An arginine on a loop of the target, a MarR family transcriptional regulator from Actinomycetes, marks this site: both chains of the starting antibody Fv touch it. Around it lie a leucine and a tryptophan from the same loop, with a helix nearby.

Target sequence: MAEKHRVRLARVYTEPESGEGQRVLADRLWPRGLKKTDPRVGQWLPAVAPSTELRHWYDHKPERFDEFAARYTHELQSGEEAAALDELRSLVSAGPVTLVTATRDVELSHLTVLAKLLG

Starting Fv sequence: VH: EVQLVESGAEVKKPGSSVKVSCKASGYTFTDHAMHWVRQAPGQGLEWMGGIDFYVVKLYYAQKFQGRVTITADESTSTAYMELSSLRSEDTAVYYCARIPEYSPYVMDVWGQGTTVTVSS VL: QSALTQPASVSGSLGQSVTISCTGTSSDIGFAGYVSWYQQHPGKAPNLMIYENNRASGVSNRFSGSKSGNTASLTISGLQAEDEADYYCSSTDINFKTVFGGGTKLTVL

Computed backbone of the complex, before any changes:
Amino acid sequence: MAEKHRVRLARVYTEPESGEGQRVLADRLWPRGLKKTDPRVGQWLPAVAPSTELRHWYDHKPERFDEFAARYTHELQSGEEAAALDELRSLVSAGPVTLVTATRDVELSHLTVLAKLLG
Amino acid sequence: EVQLVESGAEVKKPGSSVKVSCKASGYTFTDHAMHWVRQAPGQGLEWMGGIDFYVVKLYYAQKFQGRVTITADESTSTAYMELSSLRSEDTAVYYCARIPEYSPYVMDVWGQGTTVTVSS
Amino acid sequence: QSALTQPASVSGSLGQSVTISCTGTSSDIGFAGYVSWYQQHPGKAPNLMIYENNRASGVSNRFSGSKSGNTASLTISGLQAEDEADYYCSSTDINFKTVFGGGTKLTVL
């Protein structure tokens, strides 16, 4: 049985809740306003994040989300992003994971794409 | 078009204060941050501090702690930098610079600069 | 004072490539100290050229950035007369402490 509901999504600034498991920050850049030791980050996995070019192009414009998701999925098939995705899959197989991001709208973020790929 | 427009040049006496304004347009002011940077004649760029509206924090360079006050008026999309106890060494061009959402570690748009001259 | 070290000047002939270095001390430059590069022509405000080793909007592909250890580099290929300017590196750490290099004057011969 696949554990499709073991990956949760949240903004990094929310307080951790019991049962959400390992937090993994999937952003390339460190979140604004958080100390290096802030427990809300959990494990920082910047290599799984979209390329800087793709992030800048997307600019969180809703009308671009489908193309963003397709291009991000392609990025995740090779190089450092593929290796980071494999590491993330290992974490998910070991237990519950909550993906976190500094992005304001989690539903229109790269986390939505990652969650689909992990399920 | 993102623009930052600063207040006009100022001539000040030692011991006084100056308050430079920076009016932003073309973007959502409260989703970003603003830094202040100065440049003395013939010298390099020097960061003074900033205000981050997204996480609601103020940052000051240690050199200016106690003399600089950074504020903002969200209703007019205007940031302010006030430097007190002025001395001749504070003669400089003062810039505001926007921190964009796509990269919180860069200054992508700069004001035109405000010349502040401190002389007796 | 600046915590980032740049050469005071560099020069190159039209069409050549030049590289400007930016070395941090034992700071956080390698963790979340992201280096950006600014060009400043005389009498003008600085202009963002490079961030996270990417070109800012509208910047020629002749400009590129890289980082290795505590040293960042700006490379300008195919030098043109308008490239003559001052260039500053900047680093912002995870606590949003920002520092600038001392600046490099590029002369195009």

All structures and outcomes here come from computer prediction, and none is measured. Binder residues carry HC (heavy chain) or LC (light chain), and unprefixed residues belong to the target. Numbering runs sequentially along each chain, not by an antibody scheme. Each design is compared with its parent, the best design up to that point.

How does HC P104->Q / LC Y34->L rate as a change to binding?

Harmful, by prediction. In the parent, HC P104 in CDR-H3 rests against L29 and R32, and LC Y34 in CDR-L1 also meets L29. The variant cannot be placed reliably on the target, so its contacts are unknown. Disturbed packing around L29 is plausible, but neither change can be blamed alone. The parent stays.

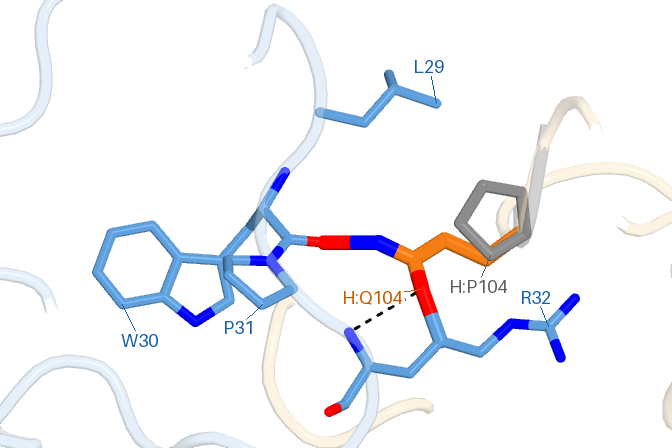
HC P104->Q is shown with the old side chain in gray, the new one in orange, and target L29, W30, P31 and R32 in blue. Each close-up shows one of several predicted models, with close polar atoms joined by dashes; the discussion ignores those that don't recur across predictions.

Does the LC F31->I variant bind more tightly or more loosely than the parent?

More loosely, as modelled. LC F31 in CDR-L1 lies against W30, K36 and W44. No dependable structure emerges with isoleucine, which is also hydrophobic but may be a poor substitute for a flat ring beside tryptophans. The change is dropped.

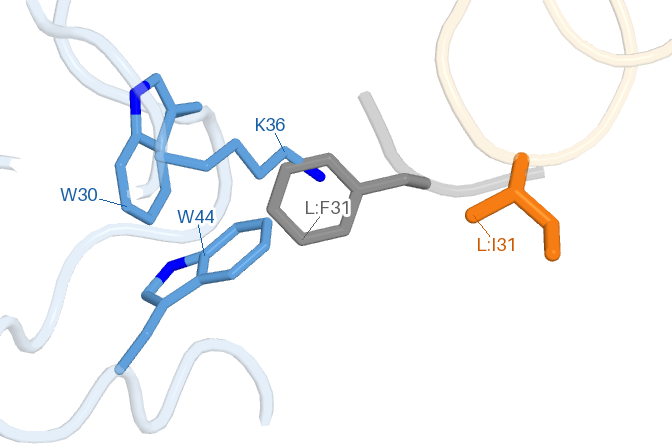
LC F31->I is shown with target W30, K36 and W44.

In short, what is the expected effect of HC D31->Y?

It is expected to enhance binding. This CDR-H1 position trades a salt bridge with R104 for packing against H60 and D105 and a hydrogen bond to D105. Elsewhere, HC R98 pairs with D59, HC E101 bonds to T103 and HC Y54 gains a backbone hydrogen bond to R11, while hydrogen bonds to G33 and H56 disappear. Tyrosine's longer reach may help the interface settle differently. This design becomes the parent.

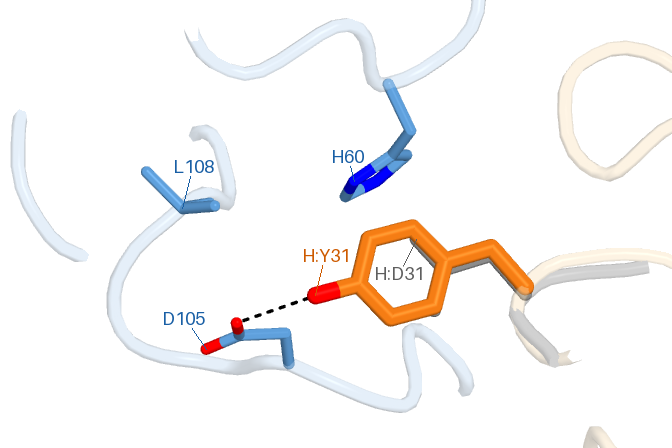
HC D31->Y is shown with target H60, D105 and L108, the old binder being laid onto the new pose.

Weaker or stronger: the binder with HC P104->M?

Weaker, by prediction. The proline's place against L29 and R32 goes to a long, flexible side chain, and the resulting complex is too uncertain to read. Since methionine keeps the position nonpolar, proline's compact shape or its restraint on the loop probably matters. The proline is kept.

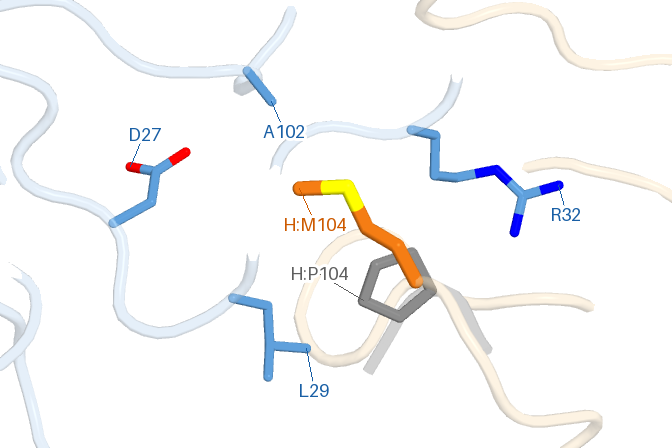
HC P104->M is shown with target D27, L29, R32 and A102.

Does HC V55->M weaken the interaction with the target?

No, the computed interaction is essentially unaffected. Methionine at this CDR-H2 position leans on Y13 just as valine does. The backbone hydrogen bond from HC Y54 to R11 and the contact of HC P104 with L29 are lost at little apparent cost. The extra length seems to add nothing, and the parent stays.

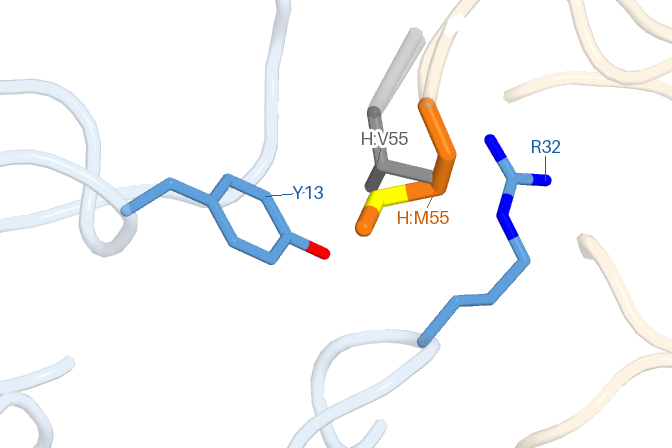
HC V55->M is shown with target Y13 and R32.

How does HC F53->Q rate as a change to binding?

Most likely harmful, the prediction says. HC F53 in CDR-H2 hydrogen-bonds to R104 through its backbone, which glutamine could also do, so that contact does not explain the result. The variant gives no trustworthy pose. The ring may support the shape of the loop, and it is retained.

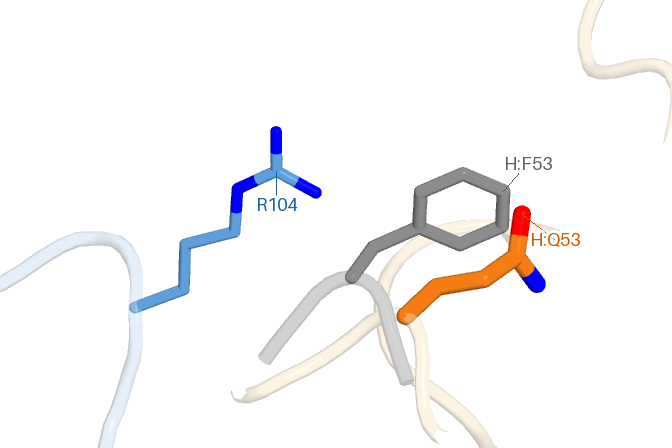
HC F53->Q is shown with target R104.

Does the HC V55->P variant bind more tightly or more loosely than the parent?

Much more tightly, as modelled. Proline keeps valine's contact with Y13, and the differences appear elsewhere. LC F96 gains packing against W30 and L34, and LC Y51 regains its hydrogen bond to H56, while heavy-chain contacts with D59, H60 and T103 are lost. Proline may hold CDR-H2 in a shape that seats the whole Fv better. The change joins HC D31->Y in the new parent.

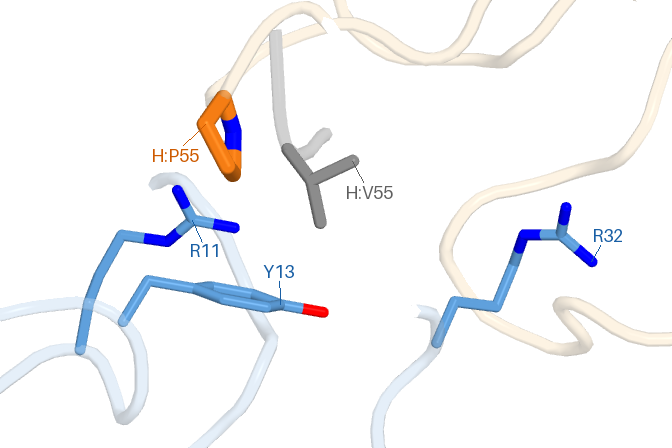
HC V55->P is shown with target R11, Y13 and R32.

Briefly, what is the expected effect of HC Y105->V / LC Y34->W?

It is expected to diminish binding greatly. In the parent both tyrosines touch L29, and HC Y105 in CDR-H3 also lies against R32 and hydrogen-bonds to the W30 backbone. Neither replacement keeps a consistent hold on the target, and LC E52 gives up packing with T52 while gaining a salt bridge to R28. Losing so much grip on the loop is the likely cause, though the two changes cannot be separated. Both are discarded.

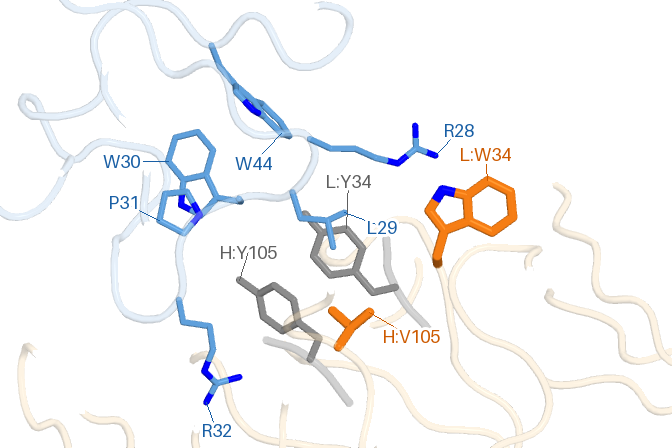
HC Y105->V / LC Y34->W is shown with target R28, L29, W30, P31, R32 and W44.

Weaker or stronger: the binder with HC Y105->W?

Predicted to be weaker. Tryptophan packs against L29 and W30, but lacks tyrosine's contact with R32 and its hydrogen bond to the W30 backbone. An aromatic ring alone seems insufficient here, and tyrosine's size and hydroxyl probably fit the loop better. The parent stays.

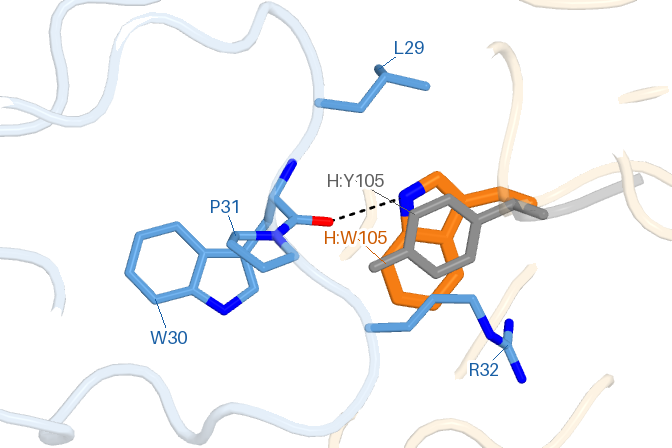
HC Y105->W is shown with target L29, W30, P31 and R32.

Does HC P55->I weaken the interaction with the target?

Yes, it greatly weakens the computed interaction. Isoleucine still meets Y13, but on the helix LC Y51 loses its bond to H56 and LC E52 lets go of T52. New links to D59 and G33 do not compensate. Valine, methionine, isoleucine and proline all reach Y13, so proline's advantage probably lies in backbone geometry. It remains in place.

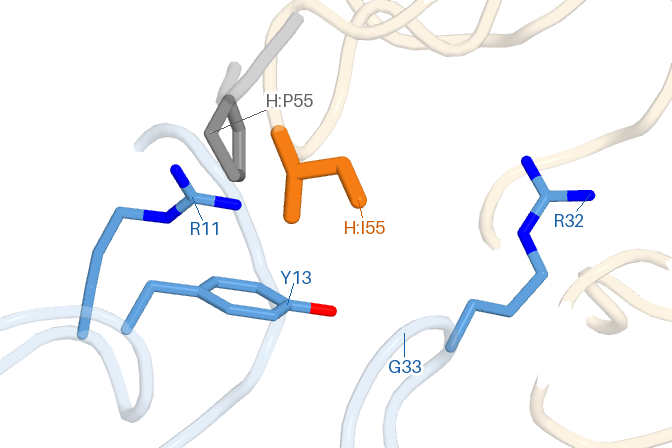
HC P55->I is shown with target R11, Y13, R32 and G33.

How does LC E52->R rate as a change to binding?

Very harmful, by prediction. The CDR-L2 glutamate touches L29 and T52, hydrogen-bonds to T52 and forms a salt bridge with R55. Arginine keeps only the L29 contact. Hydrogen bonds from HC Y102 to R55 and from LC Y51 to H56 also go, although HC I99 now reaches R32. A positive charge near R55 plausibly pushes the binder away from the helix. The glutamate is kept.

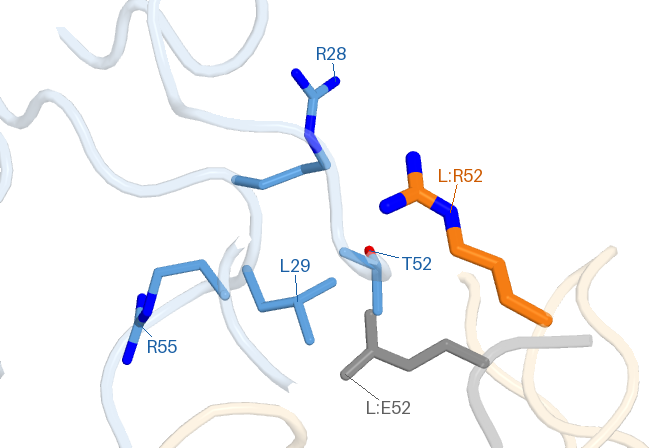
LC E52->R is shown with target R28, L29, T52 and R55.

Does the HC S103->D variant bind more tightly or more loosely than the parent?

Neither; it is predicted to bind about as well. The CDR-H3 serine only grazes L29, whereas aspartate packs against L29 and H56, hydrogen-bonds to H56 and forms a salt bridge with R55. However, LC E52 loses its own bridge to R55 and its packing with L29 and T52. The two acids appear to compete for one partner, so gains and losses may cancel. The parent stays.

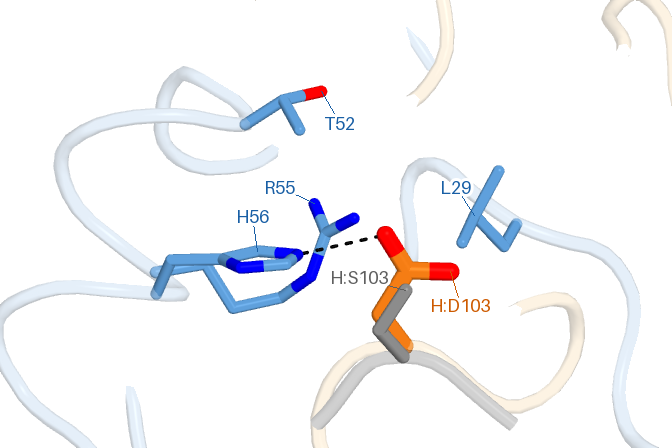
HC S103->D is shown with target L29, T52, R55 and H56.

What is the expected effect of HC K57->I / LC Y34->V?

It is expected to enhance binding greatly. HC K57 in CDR-H2 has no lasting target contact in the parent, while isoleucine brushes R32 and G33. LC V34 meets L29 as the tyrosine does. Packing appears between HC D52 and R32 and between LC N54 and E53, and the HC E101 backbone bonds to R55. The LC Y51 bond to H56 and the LC E52 bridge to R55 are lost. Removing a positive charge near R32 may help, as may trimming bulk beside L29, but neither change is tested alone. Both are carried forward.

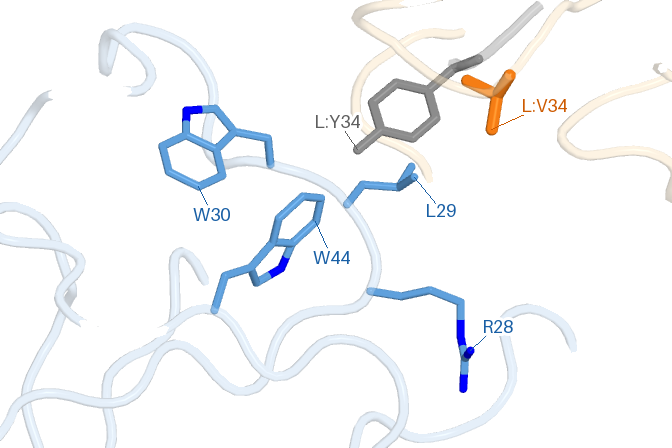
LC Y34->V is shown with target R28, L29, W30 and W44.

Weaker or stronger: the binder with LC F96->Y?

Much weaker, as modelled. LC F96 in CDR-L3 nestles against W30, R32, G33 and L34. Tyrosine exchanges the W30 packing for a hydrogen bond and also bonds to the backbone of P31 and L34. HC Y54 gains contact with R11, while HC E101 loses its backbone bond to R55. These contacts do not readily explain so large a drop, though burying a hydroxyl may cost more than its bonds return. The change is dropped.

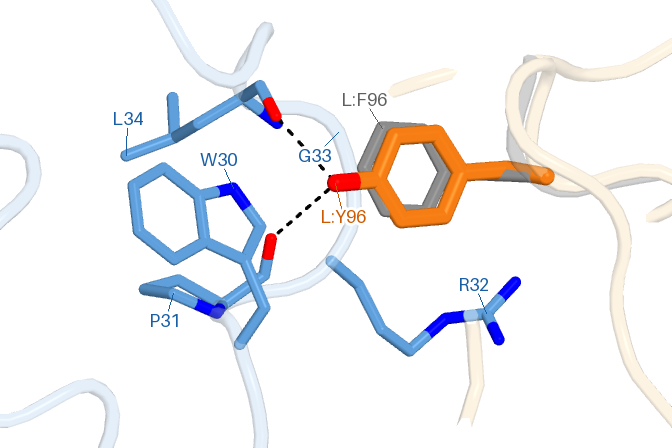
LC F96->Y is shown with target W30, P31, R32, G33 and L34.

Which design ranks best overall?

It is the one with HC D31->Y / HC V55->P / HC K57->I / LC Y34->V, predicted to bind far better than the start, with a confidently modelled interface.

Its sequence: VH: EVQLVESGAEVKKPGSSVKVSCKASGYTFTYHAMHWVRQAPGQGLEWMGGIDFYPVILYYAQKFQGRVTITADESTSTAYMELSSLRSEDTAVYYCARIPEYSPYVMDVWGQGTTVTVSS VL: QSALTQPASVSGSLGQSVTISCTGTSSDIGFAGVVSWYQQHPGKAPNLMIYENNRASGVSNRFSGSKSGNTASLTISGLQAEDEADYYCSSTDINFKTVFGGGTKLTVL

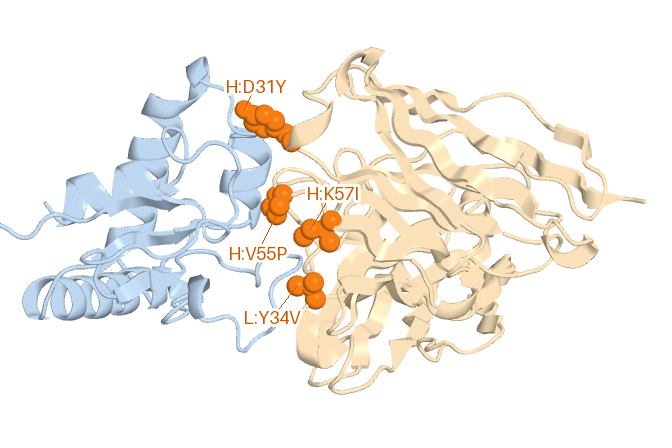
The whole final complex is shown with the target in pale blue, the binder in pale orange, and the side chains that differ from the start as orange spheres.

What does this target want from a binder?

The predictions favor close packing around the loop from L29 to K36, using proline at HC 104, tyrosine at HC 105 and phenylalanine at LC 31 and LC 96, while the aspartate at HC 52 pairs with R32. They favor proline at HC 55 beside Y13, tyrosine at HC 31, which ends up against R104, and glutamate at LC 52 facing T52 on the helix. Isoleucine at HC 57 and valine at LC 34 are favored as a pair.

They argue against a positive charge at LC 52, against replacing either proline, and against losing the ring at HC 53. Even swaps between aromatics fare poorly at HC 105 and LC 96, and an added hydrogen bond or salt bridge does not guarantee stronger predicted binding.